Fitting a minibinder to a DUF4945 domain-containing protein

A site built from strands and loops poses a mixed chemical problem. Its exposed backbone needs hydrogen-bond partners when water is displaced, while its hydrophobic side chains lie among charged ones. The target here, a DUF4945 domain-containing protein from Bacteroidales, offered such a surface to a 70-residue minibinder.

Target sequence: MKRILYFFSVMLCILAVTGCQDRDIIDFKDGVSLPPVTDLKSSLTPDNDAVLEWKLPSAIPEEIQRPLSVYVQVYKGAVLEHQISLECEPTSWEYTLKEPESKYRIVVKVQGMLKEKPYGQSDEIYSLGQTVSIN

Starting binder: DREFLRRIFRRFEGRDDEELFRRYENLLEGVKEEDVEIHDFEEDGRRGRNLYFYLQKGERPIVLIIQREQ

All structures and outcomes below were computed predictions, with no experiment behind them.

The first mutant changed binder glutamate 34 to glutamine and leucine 55 to phenylalanine, a pair predicted to favor binding. In a binder loop, Glu34 had formed a salt bridge with target Arg105. Gln34 instead hydrogen-bonded to the target's Arg105, Thr131 and Gly129 backbone, still resting against Val107. Position 55 only grazed target Leu128 with either side chain. The amide, which both donates and accepts hydrogen bonds, may have suited these polar neighbors, but neither change was tested alone. Both entered the running best.

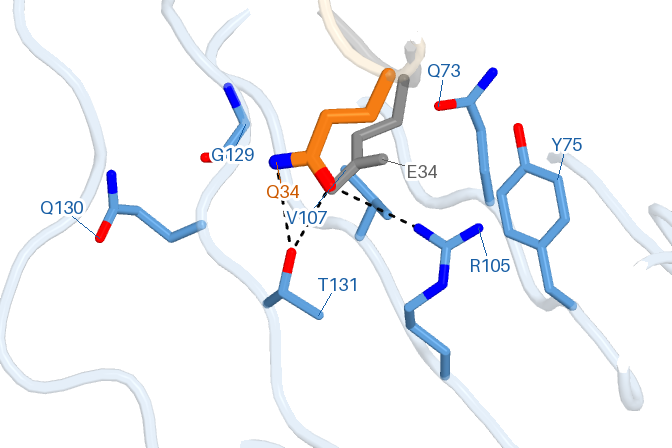
Glutamate 34 to glutamine, with the old side chain gray, the new one orange, and target residues including Arg105, Val107 and Thr131 blue. The close-ups each come from a single predicted structure, whose polar contacts are dashed; the discussion ignores those that don't recur across predictions.

With tyrosine 54 changed to isoleucine, the binder was predicted to fall far below the running best. From the binder's second strand, Tyr54 had packed against target Tyr126 and hydrogen-bonded to its backbone. Isoleucine has neither the ring nor the hydroxyl, which probably explains why the mutant could not be placed reliably.

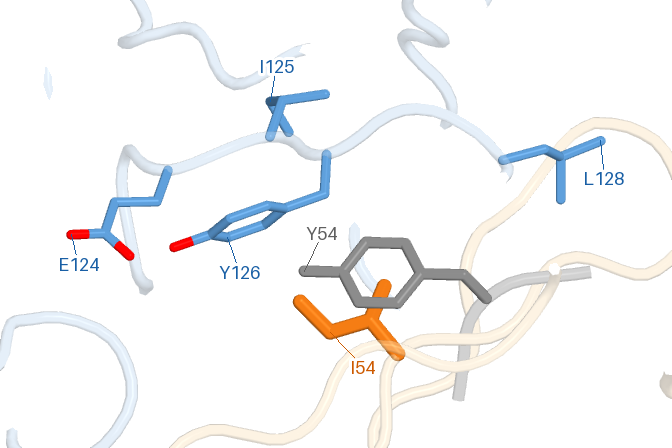
Tyrosine 54 to isoleucine, with target Ile125, Tyr126 and Leu128.

For isoleucine 66 to leucine, the computed verdict was neutral. This third-strand position had lacked a steady partner, and leucine reached target Ile26. The added hydrophobic contact apparently counted for little, and the change was not kept.

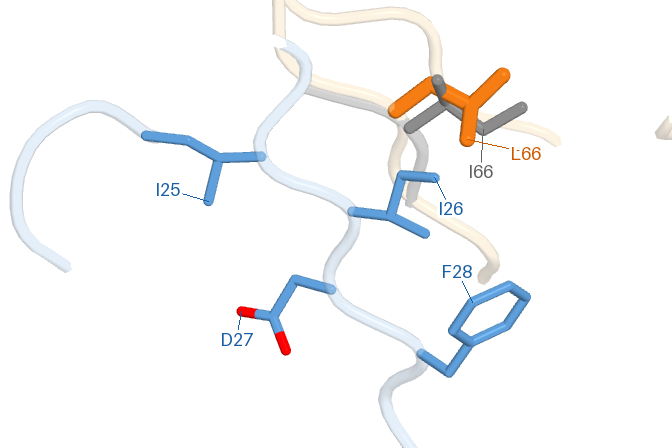
Isoleucine 66 to leucine, with target Ile26 and Phe28.

Changing phenylalanine 41 to methionine and glutamate 43 to aspartate produced far looser predicted binding than the running best. In the first strand, Phe41 had lain against target Gly120, while Glu43 had formed a salt bridge with target Lys117, touched Tyr119 and hydrogen-bonded to the Gly120 backbone. No dependable pose emerged. Aspartate's shorter reach, the missing ring, or both could have been responsible.

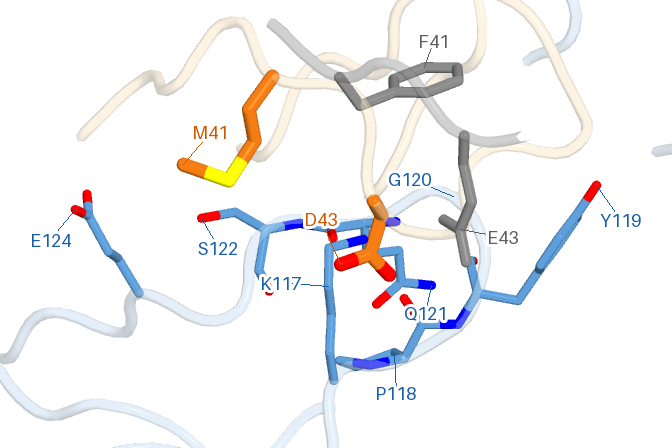
Phenylalanine 41 to methionine and glutamate 43 to aspartate, laid onto the earlier pose, with target Lys117, Tyr119 and Gly120.

Applied to this binder, arginine 46 to valine was predicted to be detrimental. Second-strand Arg46 had hydrogen-bonded to target Tyr119, which valine scarcely reached. The position seemed to benefit from a long, polar side chain.

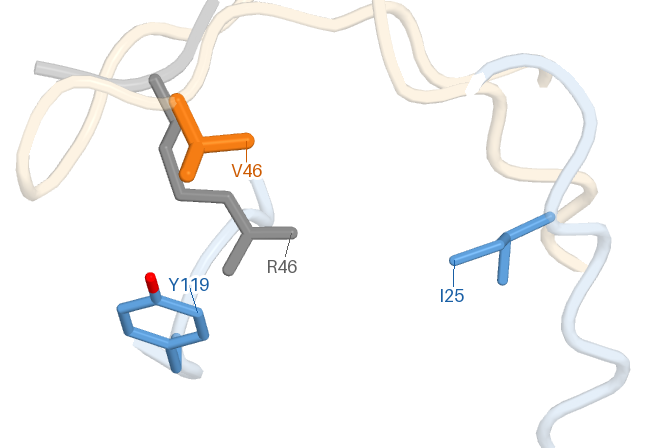
Arginine 46 to valine, with target Ile25 and Tyr119.

The combination of aspartate 16 to asparagine, glutamate 37 to isoleucine, glutamate 43 to glutamine and glutamine 67 to arginine was unfavorable for modelled binding. Arg67 gained a backbone hydrogen bond with target Ile25, and position 16 still had no steady contact. However, binder positions 37 and 43 lost their salt bridges to target Lys109 and Lys117, and binder Phe41 left target Gly120. Together these losses may have outweighed the gains.

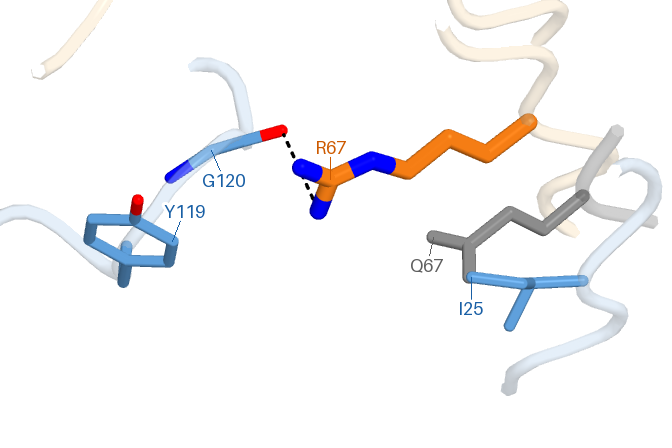
Glutamine 67 to arginine, with target Ile25, Tyr119 and Gly120.

With lysine 57 changed to phenylalanine, the binder underperformed the running best in the prediction. Lys57, in the second strand, had made no lasting contact. The new ring found target Tyr6, outside the main site, while binder Val63 lost touch with target Ser33. A stray hydrophobic contact may thus have come at the expense of the existing fit.

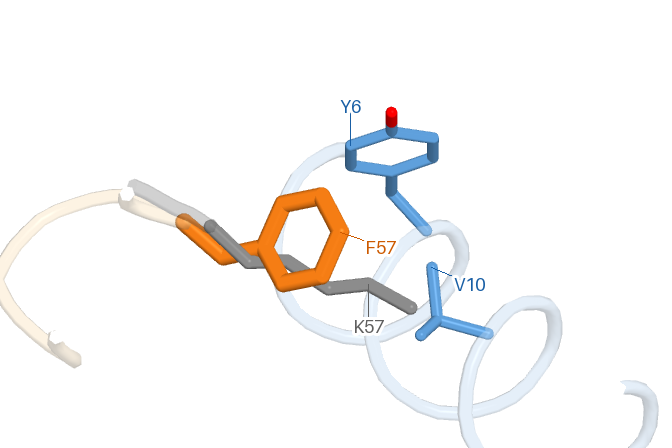
Lysine 57 to phenylalanine, with the old binder laid onto the new pose near target Tyr6 and Val10.

The predicted verdict on leucine 64 to methionine was neutral. The flexible methionine kept this third-strand position against target Phe28 and also reached Ile26. Either hydrophobic side chain seemed adequate, and leucine stayed.

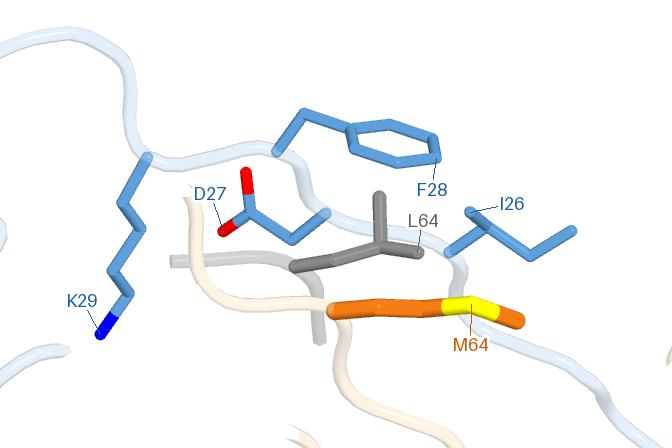
Leucine 64 to methionine, with target Ile26 and Phe28.

Together, tyrosine 24 to phenylalanine, aspartate 35 to asparagine, histidine 39 to glutamine and proline 61 to histidine gave much weaker computed binding. Binder Asp35 had engaged target Leu128 and Gly129, His39 had met target Ser122, and Pro61 had met target Ser33, while Tyr24 had no regular partner. The mutant had no trustworthy pose, so its contacts could not single out a cause.

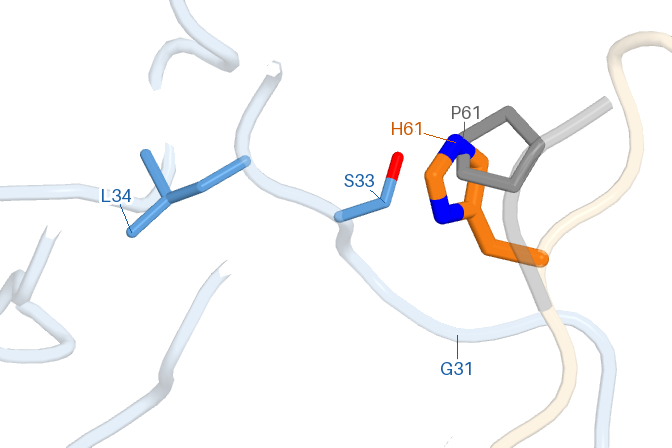
Proline 61 to histidine, with target Gly31, Ser33 and Leu34.

Valine 63 to threonine was predicted to benefit binding. In the third strand, valine had simply leaned on target Ser33. Threonine is similar in shape but carries a hydroxyl, and it hydrogen-bonded to target Ser33 and the Val32 backbone, while its own backbone paired with target Gly31. The pose shifted, bringing binder Arg15 into a salt bridge with target Asp22 and binder Leu20 against target Ile26. A small polar residue plausibly suited this exposed target loop, and the mutant became the running best.

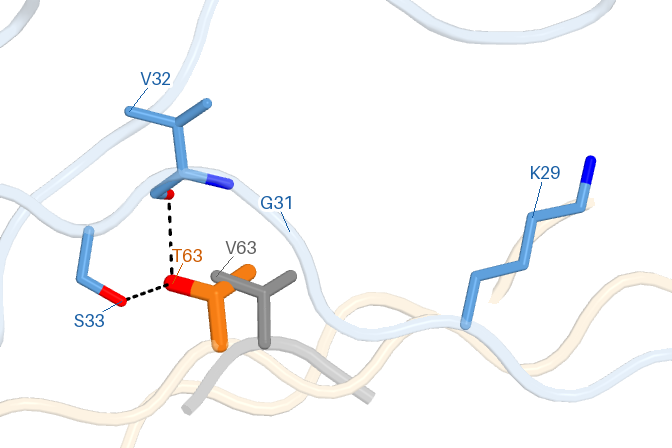
Valine 63 to threonine, with target Gly31, Val32 and Ser33.

Aspartate 35 to asparagine with isoleucine 62 to alanine was strongly unfavorable for predicted binding. Asn35 kept the loop's contacts with target Leu128 and Gly129, and position 62 still only brushed target Ser33, so local contacts did not explain the drop. Farther away, the binder lost its contacts with target Asp22 and Gln121, and its Leu20 left target Ile26.

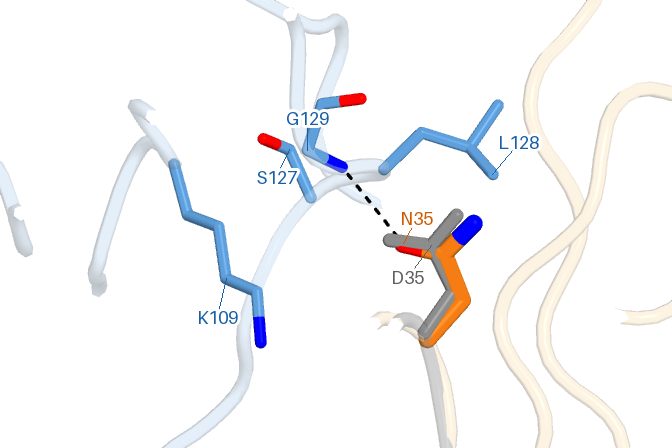
Aspartate 35 to asparagine, with target Lys109, Leu128 and Gly129.

With glutamine 56 changed to glutamate, the modelled binder fell short of the running best. Both side chains lay against target Leu128 from the second strand, but binder Leu20 and Arg68 came away from target Ile26. Placing a charge beside a hydrophobic leucine may have been costly.

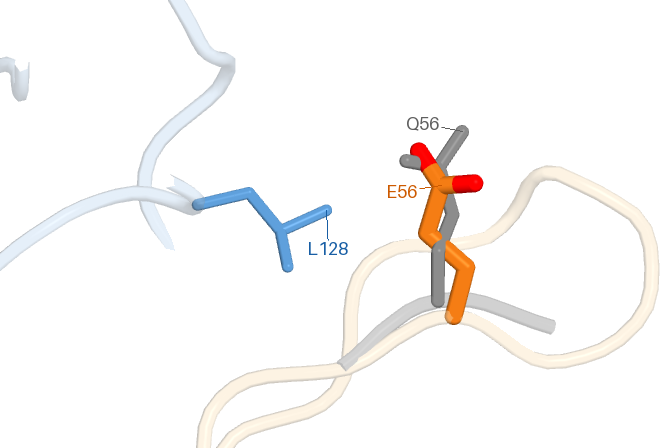
Glutamine 56 to glutamate, with target Leu128.

For isoleucine 62 to alanine with isoleucine 66 to leucine, the computed verdict was neutral, and neither was kept. Position 62 remained at the fringe of target Ser33, and position 66 stayed on target Phe28. Because Ala62 was tolerated here, Asn35 was the likelier cause of the large drop when those two were paired.

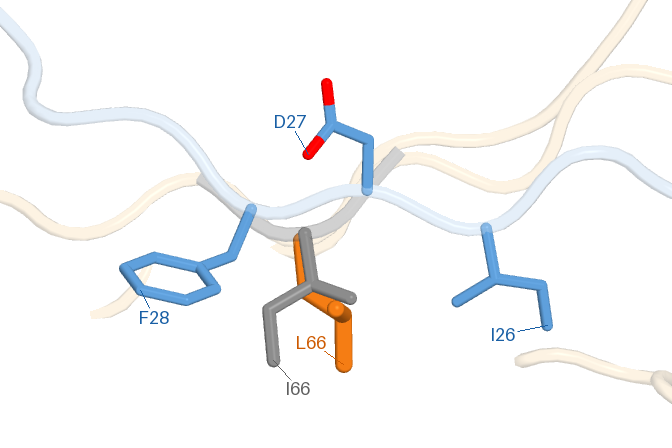
Isoleucine 66 to leucine, with target Ile26, Asp27 and Phe28.

Changing leucine 27 to arginine, glutamate 37 to valine, leucine 64 to phenylalanine and isoleucine 66 to leucine produced tighter predicted binding. Arg27, in the binder's second helix, and Phe64 both gained contact with target Phe28, which position 66 continued to touch. Val37 exchanged a salt bridge with target Lys109 for packing against target Tyr126, and binder Tyr54 spread onto target Ile125, Ser127 and Leu128. Better cover for the two target rings may have outweighed losing that bridge and the one to target Asp22. No change could be credited alone, and all four were carried forward.

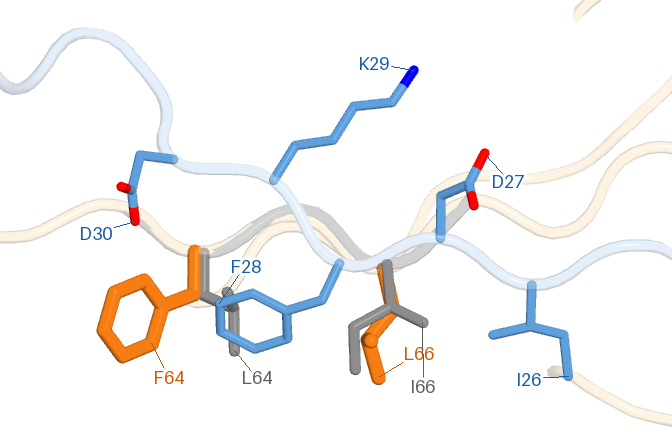
Leucine 64 to phenylalanine and isoleucine 66 to leucine, with target Ile26, Phe28 and Lys29.

Glutamate 43 to lysine with glutamine 56 to phenylalanine was predicted to be highly detrimental. Glu43 had paired with target Lys117, and Gln56 had rested on target Leu128, but the mutant found no convincing placement. Repulsion between the lysines was a plausible cause, although the bulky ring could also have contributed.

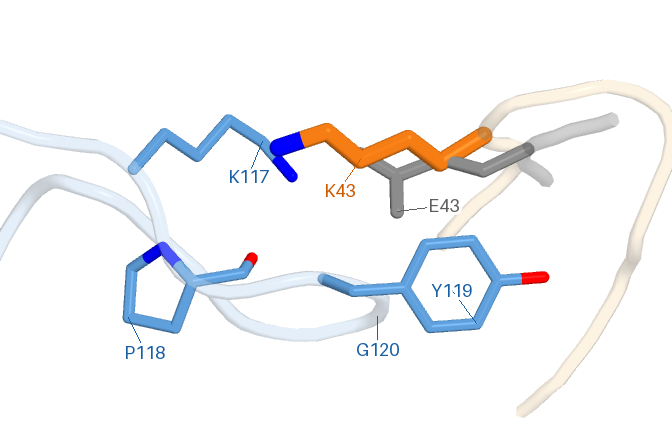
Glutamate 43 to lysine, laid onto the earlier pose, with target Lys117, Tyr119 and Gly120.

Phenylalanine 41 to alanine with tyrosine 54 to asparagine was very unfavorable for modelled binding. Ala41 no longer reached target Gly120. Asn54 still touched target Tyr126 and hydrogen-bonded to its backbone, but lost Ile125, Ser127 and Leu128. The pose shifted, making some new contacts while breaking the bond from binder Gln34 to target Arg105. Keeping the hydrogen bond at 54 apparently could not make up for removing two rings.

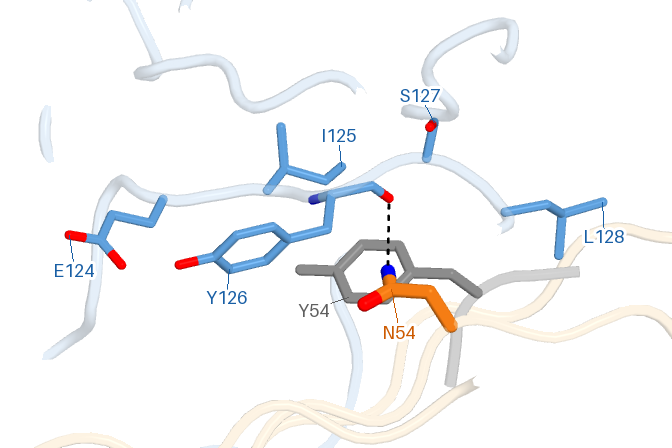
Tyrosine 54 to asparagine, with target Ile125, Tyr126, Ser127 and Leu128.

The best design overall carried Arg27, Gln34, Val37, Phe55, Thr63, Phe64 and Leu66. It was predicted to bind far better than the start, with a confidently modelled interface.

Final binder: DREFLRRIFRRFEGRDDEELFRRYENRLEGVKEQDVVIHDFEEDGRRGRNLYFYFQKGERPITFILQREQ

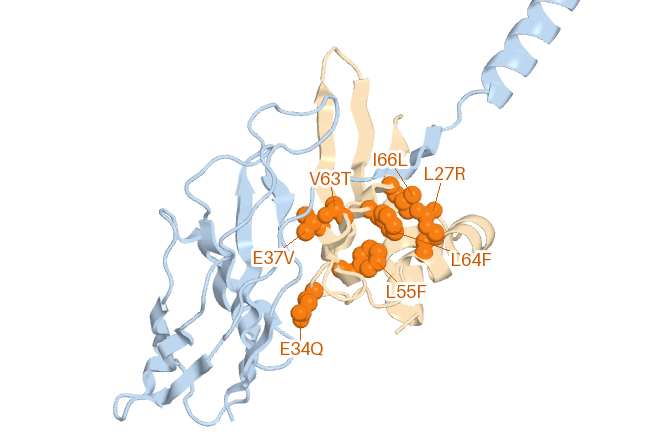
The final complex, with the target pale blue, the binder pale orange and side chains that differ from the start as orange spheres.

Taken together, the predictions favored a binder whose third strand paired with the target backbone from Ile25 to Gly31, with a small hydroxyl-bearing residue at 63 facing the loop around target Ser33. They favored surrounding target Phe28 with hydrophobic residues at binder 64 and 66, joined by Tyr24 and Arg27. Along the target's other segment, the preferred binder had tyrosine at 54 and valine at 37 against target Tyr126, a ring at 41, glutamate at 43 for target Lys117, and a long polar residue at 46. Its loop offered an amide at 34 and an acid at 35. Several of these preferences rested on grouped changes and were therefore less certain.

The predictions argued against removing the ring at 54, putting a small hydrophobe at 46, an acid at 56 or an aromatic residue at 57, and probably against neutralizing 35 or altering the length or charge of 43. An extra hydrophobic contact was not enough by itself to improve predicted binding.